# Side-chain swaps in a minibinder against the DjlA N-terminal domain protein

The target is a co-chaperone DjlA N-terminal domain-containing protein from Xanthomonas.

Target sequence: MESLCRSLIAAFVFLELSGDDVVDPDSAISAAEGIAAELQGASLEERTAFVRVCEQEAATSRDQRFAHFVAGLPYSTGLIDDEAKQFIQADVAS

Starting binder: GGARSSRESRRRRLVIALYGIGLEPAVKNFLKKNPGATIADLEAAIDKRSENMKNDVKEQFPDEDEEEVVKDFEEAIKERADALIEEFEKA

A model of the two together, with the target as the first chain:
Amino acid sequence: MESLCRSLIAAFVFLELSGDDVVDPDSAISAAEGIAAELQGASLEERTAFVRVCEQEAATSRDQRFAHFVAGLPYSTGLIDDEAKQFIQADVAS
Amino acid sequence: GGARSSRESRRRRLVIALYGIGLEPAVKNFLKKNPGATIADLEAAIDKRSENMKNDVKEQFPDEDEEEVVKDFEEAIKERADALIEEFEKA
């Protein structure tokens, strides 16, 4: 489970960090839409694992922007609601 | 801006687009949890989610002009939000 979650994180990070000459912006958005759409089929257990792995990757990063982006992925892709987001934000902030 | 400013603008646009992508699933989940929701309830839920998303975008780009970040976010979200409200009204 964790390796699959880290692979998803790597895919989103690649799309975010790529220059226009590597990935066309419209293509990057289309790919992100496709990945997010497939993620909506994730079970509760899969969503829980993705949240946990995103938190772990964010917590171990020295790059604050990377950390904020990765910690936000479950929320930005629509996998968690506002209540769950507040709980996660409290943990990252502490 | 220089080349760093252009790269930062690209990153911001992609991050904003990703949050916009997540709006529809969030609305569908809200309606599933709240089967008796009115259009006013839906509008309030979208506003709450949009505010939280906007705060996340601001936190990811703290060195950029907040008014410009907010403007770009609101422009990107408006069409998606309007479409979701329209779909609800048809149901």

All structures and binding outcomes here come from computation, not experiment.

## Design 1: I21E, D56N

In the starting binder, Ile21 rests against the target's Ala32 and Glu33, and Asp56 forms a salt bridge with target Lys85. Do I21E and D56N impair predicted binding?

Yes, so the starting binder remains the running best. Glu21 puts a negative charge beside target Glu33, while Asn56 holds Lys85 by only a hydrogen bond. Charge repulsion, the lost salt bridge or both could be responsible.

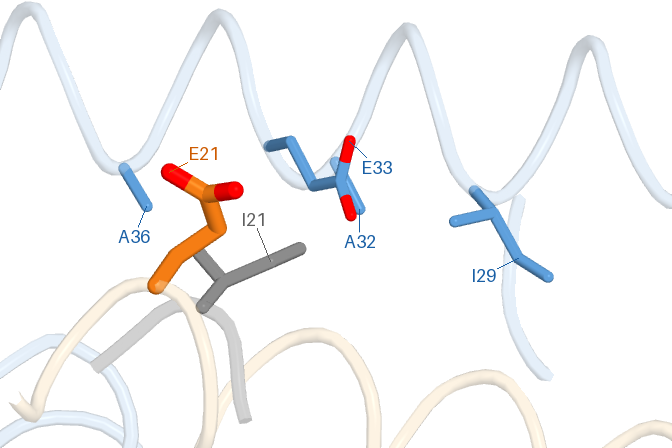
I21E, with the old side chain gray, the new one orange, and target Ile29, Ala32, Glu33 and Ala36 blue. Here and below, any dashes link polar atoms that lie close in one sampled model; only those that persist from model to model count as bonds in the text.

## Design 2: V15I, I21F

Binder Val15 touches target Glu16 and Phe69, while Ile21 meets target Ala32 and Glu33. Do V15I and I21F improve modelled recognition?

Yes, and both swaps join the running best. Ile15 keeps only the Phe69 contact, while Phe21 lies along target Glu33, Ala36 and Ala37. Those small alanines probably leave room for a broad ring, though either swap may contribute.

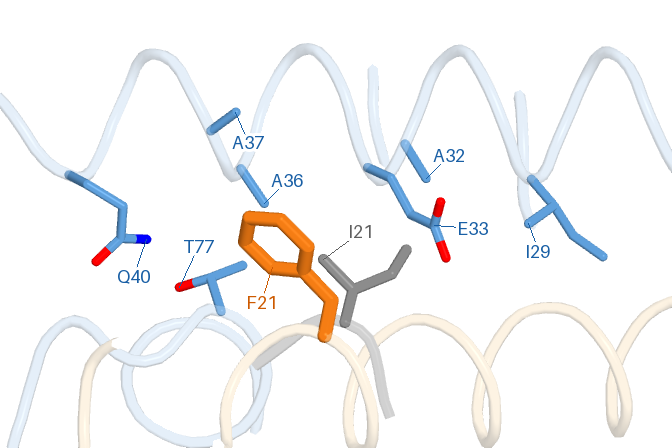
I21F beside target Ala32, Glu33, Ala36 and Ala37.

## Design 3: P25V, A26S, M53R, D56E

Binder Pro25 touches target Gln40, Ala26 has no stable partner, Met53 lies against target Tyr75, and Asp56 pairs with target Lys85. With P25V, A26S, M53R and D56E, is binding predicted to be tighter than for the running best?

Yes, and all four are kept. Val25 meets target Gln40 and Gly78, and Ser26 hydrogen-bonds to target Asp81. Arg53 hydrogen-bonds to Tyr75 and forms salt bridges with target Asp81 and Asp82. Glu56 retains the Lys85 bridge and reaches Tyr75. A positive arginine plausibly suits this acidic loop, but its share of the gain is unknown.

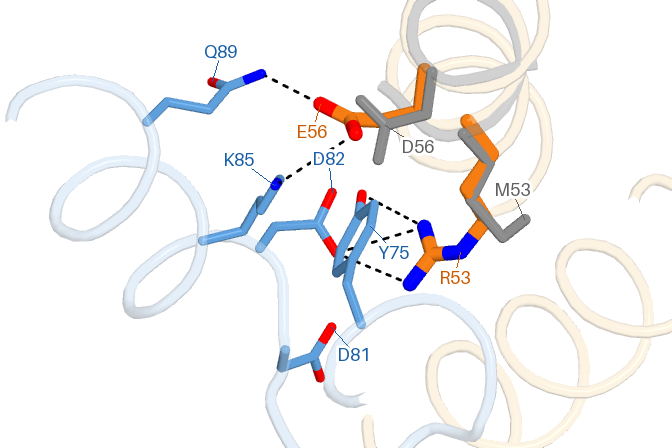
D56E and M53R with target Tyr75, Asp81, Asp82 and Lys85.

## Design 4: R4L

Arg4, in a binder loop, has no lasting contact with the target. Does R4L leave predicted binding unchanged?

No, it goes up, and the swap is carried forward. Leu4 has no steady partner either. Binder Arg7 gains a hydrogen bond to the backbone of target Leu17, so the benefit may be indirect.

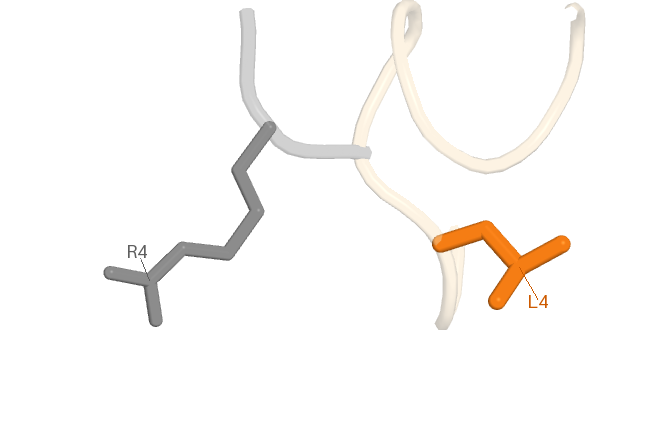
R4L, with the old binder laid onto the new pose and no target residue near enough to draw.

## Design 5: R10H, R49Y

Binder Arg10 lies along the target's Ser18 to Asp20 loop, forming a salt bridge with Asp20, while binder Arg49 grazes target Asp82. Is modelled binding impaired by R10H and R49Y?

Yes, severely. His10 still makes hydrogen bonds but lacks the salt bridge. Tyr49 brushes target Tyr75, and binder Arg53 loses its bonds to target Tyr75 and Asp81. The damage could come from either site.

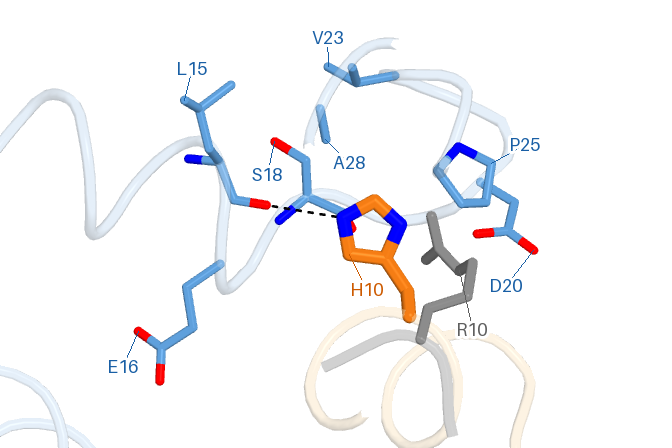
R10H near target Leu15, Ser18, Asp20 and Pro25.

## Design 6: R49Y, E89K

Binder Arg49 only just reaches target Asp82, and Glu89, in the binder's third helix, has no regular target partner. Do R49Y and E89K improve predicted recognition?

No, it worsens greatly. Lys89 stays unengaged, Tyr49 skims target Tyr75, and binder Arg53 again loses its hydrogen bond there. Suspicion falls on R49Y, which the previous design shares.

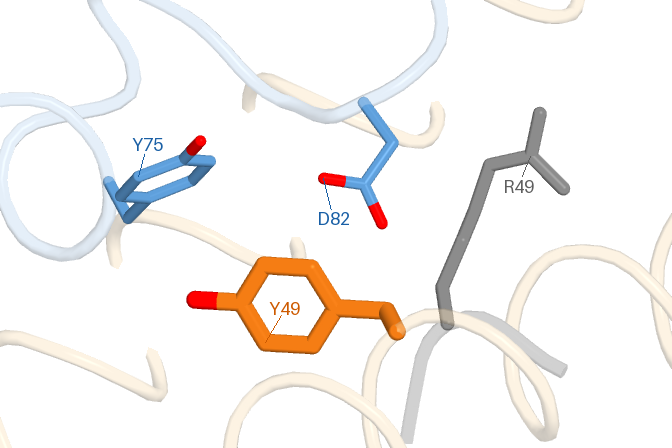
R49Y with target Tyr75 and Asp82.

## Design 7: R10F, F21I, S26H, R53I

The binder's Arg10 pairs with target Asp20, its Phe21 spans target Glu33 to Gln40, and its Ser26 and Arg53 hold target Asp81. Is the R10F, F21I, S26H, R53I variant expected to bind more tightly than the running best?

No, much more weakly. Phe10 and Ile53 still touch the target but cannot form salt bridges, His26 lacks the hydrogen bond, and Ile21 covers less of the helix. These losses probably add up.

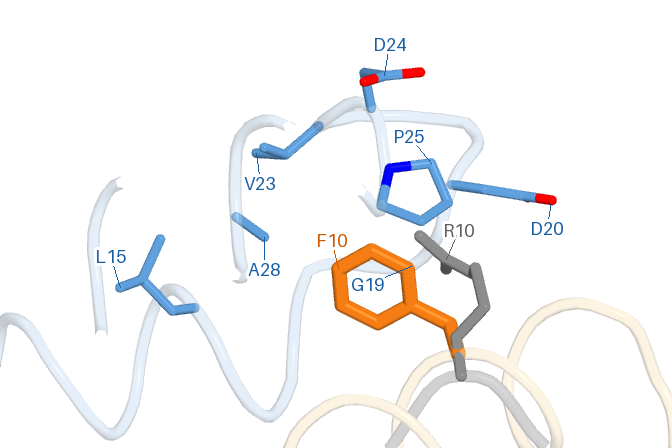
R10F beside target Gly19, Asp20, Pro25 and Ala28.

## Design 8: R7Y, R10H, R11L, Y19I

On the binder's first helix, Arg7 bonds to target Leu17's backbone, Arg10 and Arg11 pair with target Asp20 and Glu16 respectively, and Tyr19 meets target Tyr75 and Ser76. Do R7Y, R10H, R11L and Y19I leave computed binding unchanged?

No, it falls sharply. Tyr7 merely rests on Leu17, His10 and Leu11 make no salt bridges, and Ile19 misses Tyr75. Removing positive charge opposite acidic residues is a likely contributor.

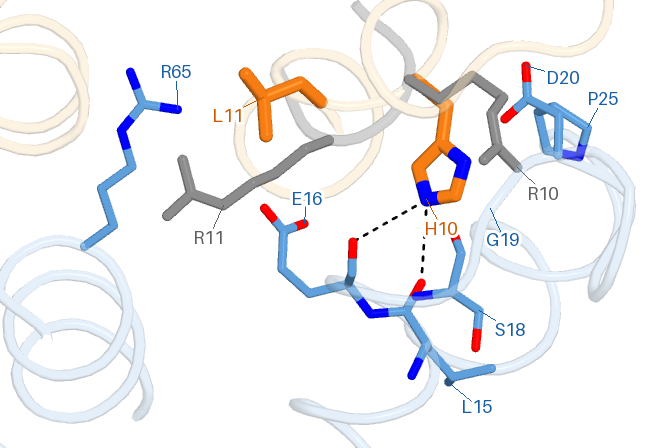
R10H and R11L with target Glu16, Ser18, Asp20 and Arg65.

## Design 9: F21L

Binder Phe21 covers target Glu33, Ala36, Ala37, Gln40 and Thr77. Does F21L impair predicted binding?

Yes. Leu21 reaches only Glu33 and Ala36. With other contacts unchanged, this suggests that being hydrophobic is not enough here and that the ring's breadth matters.

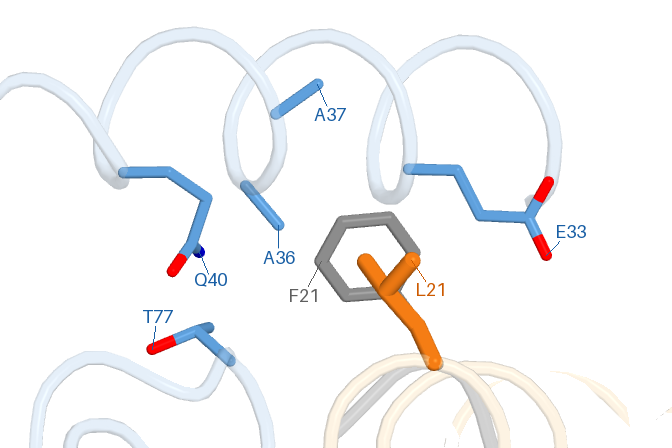
F21L against target Glu33, Ala36, Ala37, Gln40 and Thr77.

## Design 10: K33R

Binder Lys33 makes glancing contact with target Glu83. Does K33R improve modelled recognition?

No, it is about the same, and the running best keeps lysine. Arg33 forms salt bridges with target Asp81 and Glu83, but these may bring little net gain if water competes for the charges.

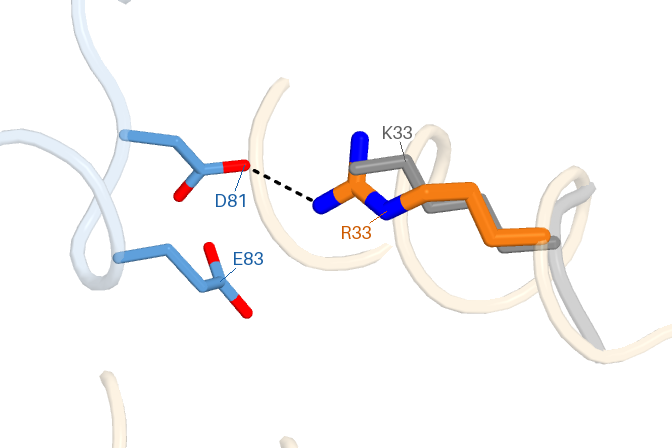
K33R with target Asp81 and Glu83.

## Design 11: R11L, L18M, Y19F, R80W

Binder Arg11 and Arg80 pair with target Glu16 and Glu33 respectively. The binder's Leu18 sits among target Phe12, Ala32 and Phe69, and its Tyr19 against target Tyr75 and Ser76. Do R11L, L18M, Y19F and R80W give tighter predicted binding than the running best?

No, it is far weaker. Met18 and Phe19 retain the old partners, with Met18 adding target Leu73. Leu11 and Trp80 lose the salt bridges, which seems the likelier cause.

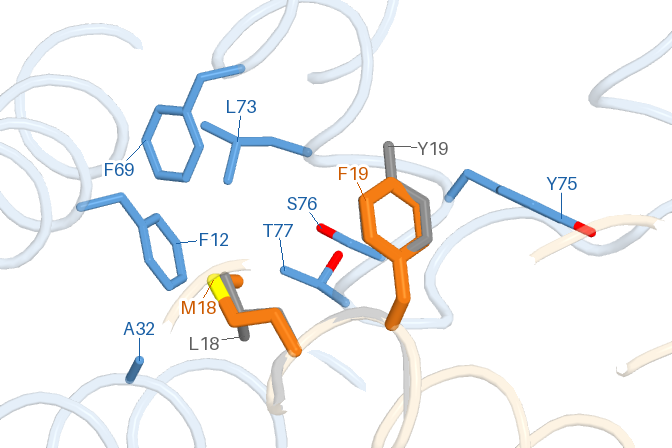
L18M and Y19F among target Phe12, Phe69, Leu73, Tyr75 and Ser76.

## Design 12: R49Y

Arg49, on the binder's second helix, hardly touches target Asp82. Does R49Y alone leave computed binding unchanged?

No, it drops steeply. Tyr49 makes little contact with target Tyr75, and binder Arg53 loses its hydrogen bond to that residue, as in both earlier designs with this swap. The ring may disturb its neighbours' interactions, and losing a positive charge near Asp82 may also matter.

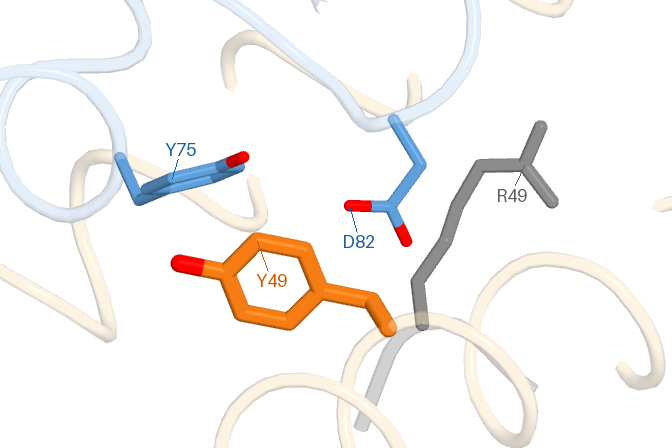
R49Y beside target Tyr75 and Asp82.

## Design 13: Y19T, Q60N

Binder Tyr19 leans on target Tyr75 and Ser76, and binder Gln60 hydrogen-bonds to the backbone of target His68 and Phe69. Is predicted binding impaired by Y19T and Q60N?

Yes, greatly. Thr19 scarcely reaches Ser76, and Asn60 loses the backbone bonds. Both replacements appear too short, though their effects cannot be separated.

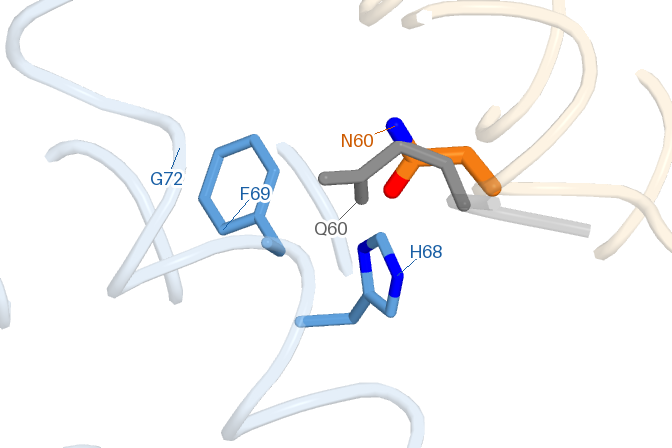
Q60N with target His68, Phe69 and Gly72.

## Design 14: E87A

Glu87, on the binder's third helix, makes no consistent target contact. Does E87A improve predicted recognition?

No, it is essentially unaffected, and the swap is not kept. Ala87 also lacks a partner. Binder Glu8 loses its salt bridge with target Arg65 at no evident cost.

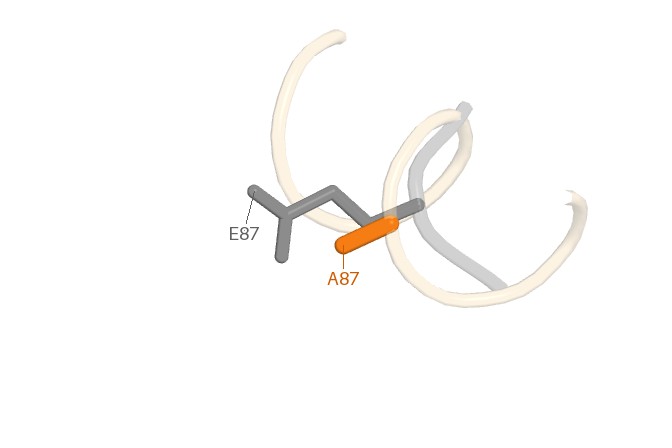
E87A, with no target residue close enough to draw.

## Design 15: E79K

Binder Glu79, on the same helix, has no settled target partner. Is the E79K variant expected to bind more tightly than the running best?

No, about equally, so Glu79 stays. Lys79 does not engage the target either, which probably explains why reversing the charge is tolerated.

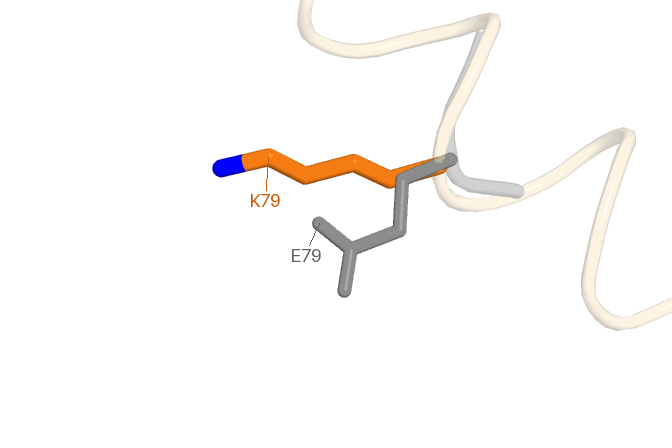
E79K, with no target residue within drawing range.

## Design 16: F61L

Phe61 sits in a binder loop without persistent target contact. Does F61L leave modelled binding unchanged?

No, it goes down. Leu61 gains no partner, and the contacts do not explain the decline.

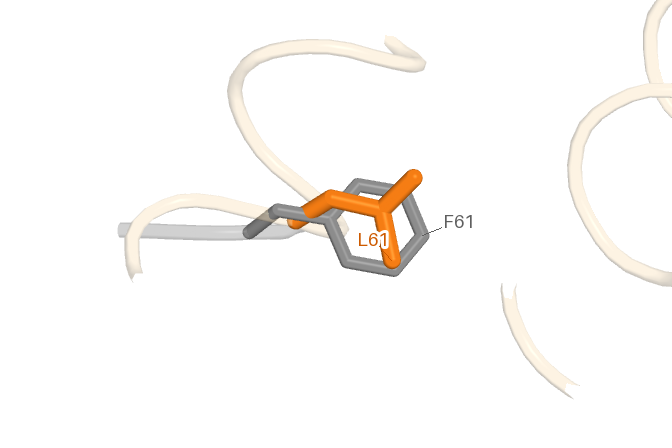
F61L, with no target residue near enough to show.

## Design 17: R7H, R11L, L18F, E59R

The binder's Arg7 bonds to target Leu17's backbone, and its Arg11 pairs with target Glu16. Its Leu18 nestles among target Phe12, Ala32 and Phe69, and its Glu59 grazes target His68. Do R7H, R11L, L18F and E59R impair predicted binding?

Yes, heavily. His7 loses the hydrogen bond, Leu11 loses the salt bridge, and Arg59 remains marginal. Phe18 reaches further, to target Ala36, Leu73 and Thr77 among others, but leaves Phe69, while binder Leu14 loses target Leu15 and Ala28. Lost polar bonds or a shifted helix may outweigh the added packing.

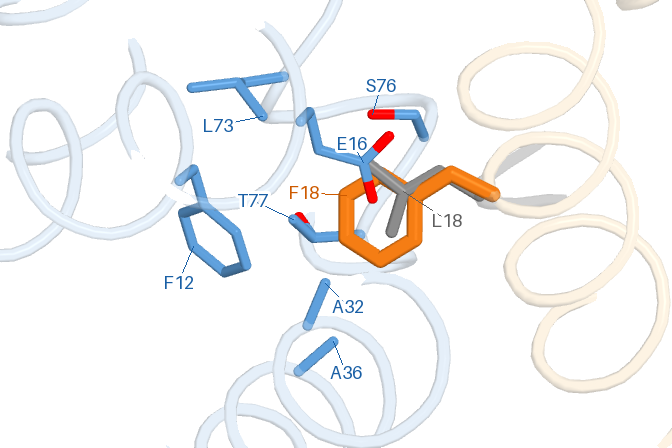
L18F among target Phe12, Ala32, Ala36, Leu73, Ser76 and Thr77.

## The best design and what the target wants

Design 4 is the best overall. It carries R4L, V15I, I21F, P25V, A26S, M53R and D56E, and is predicted to bind far better than the start, with a confidently modelled interface.

Final sequence: GGALSSRESRRRRLIIALYGFGLEVSVKNFLKKNPGATIADLEAAIDKRSENRKNEVKEQFPDEDEEEVVKDFEEAIKERADALIEEFEKA

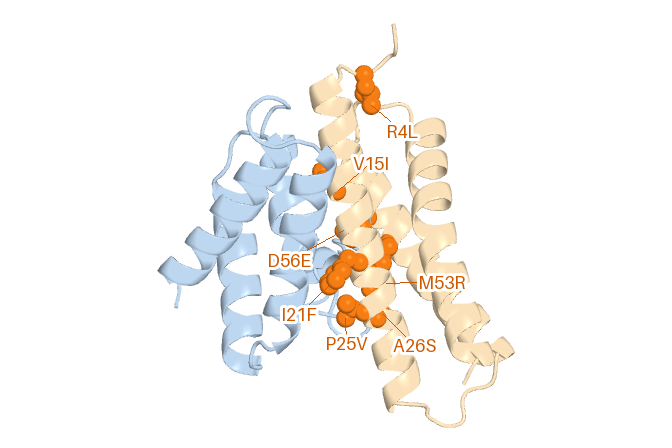
The final complex, with the target pale blue, the binder pale orange and the side chains that differ from the start as orange spheres.

The predictions favor a hydrophobic face on the binder's first helix, made of Leu14, Ile15, Leu18, Tyr19 and Phe21. The clearest evidence is for a broad aromatic ring at position 21.

Around that face, they favor arginines opposite the target's acids: binder Arg10 at Asp20, Arg11 at Glu16, Arg53 at Asp81 and Asp82, and Arg80 at Glu33. Binder Ser26 supplies a small hydrogen-bonding group, while Glu56 and Gln60 offer longer polar side chains that reach target Lys85 and the backbone around His68. Support for these positions comes from grouped swaps, so their individual worth is uncertain.

The predictions disfavor tyrosine at binder position 49 and leucine at 21 or 61, and probably also an acid at 21 or shorter side chains at 19 and 60. Contacts alone are an incomplete guide: leucine at position 4 is favored without a steady partner, while extra salt bridges from position 33 bring no clear predicted gain.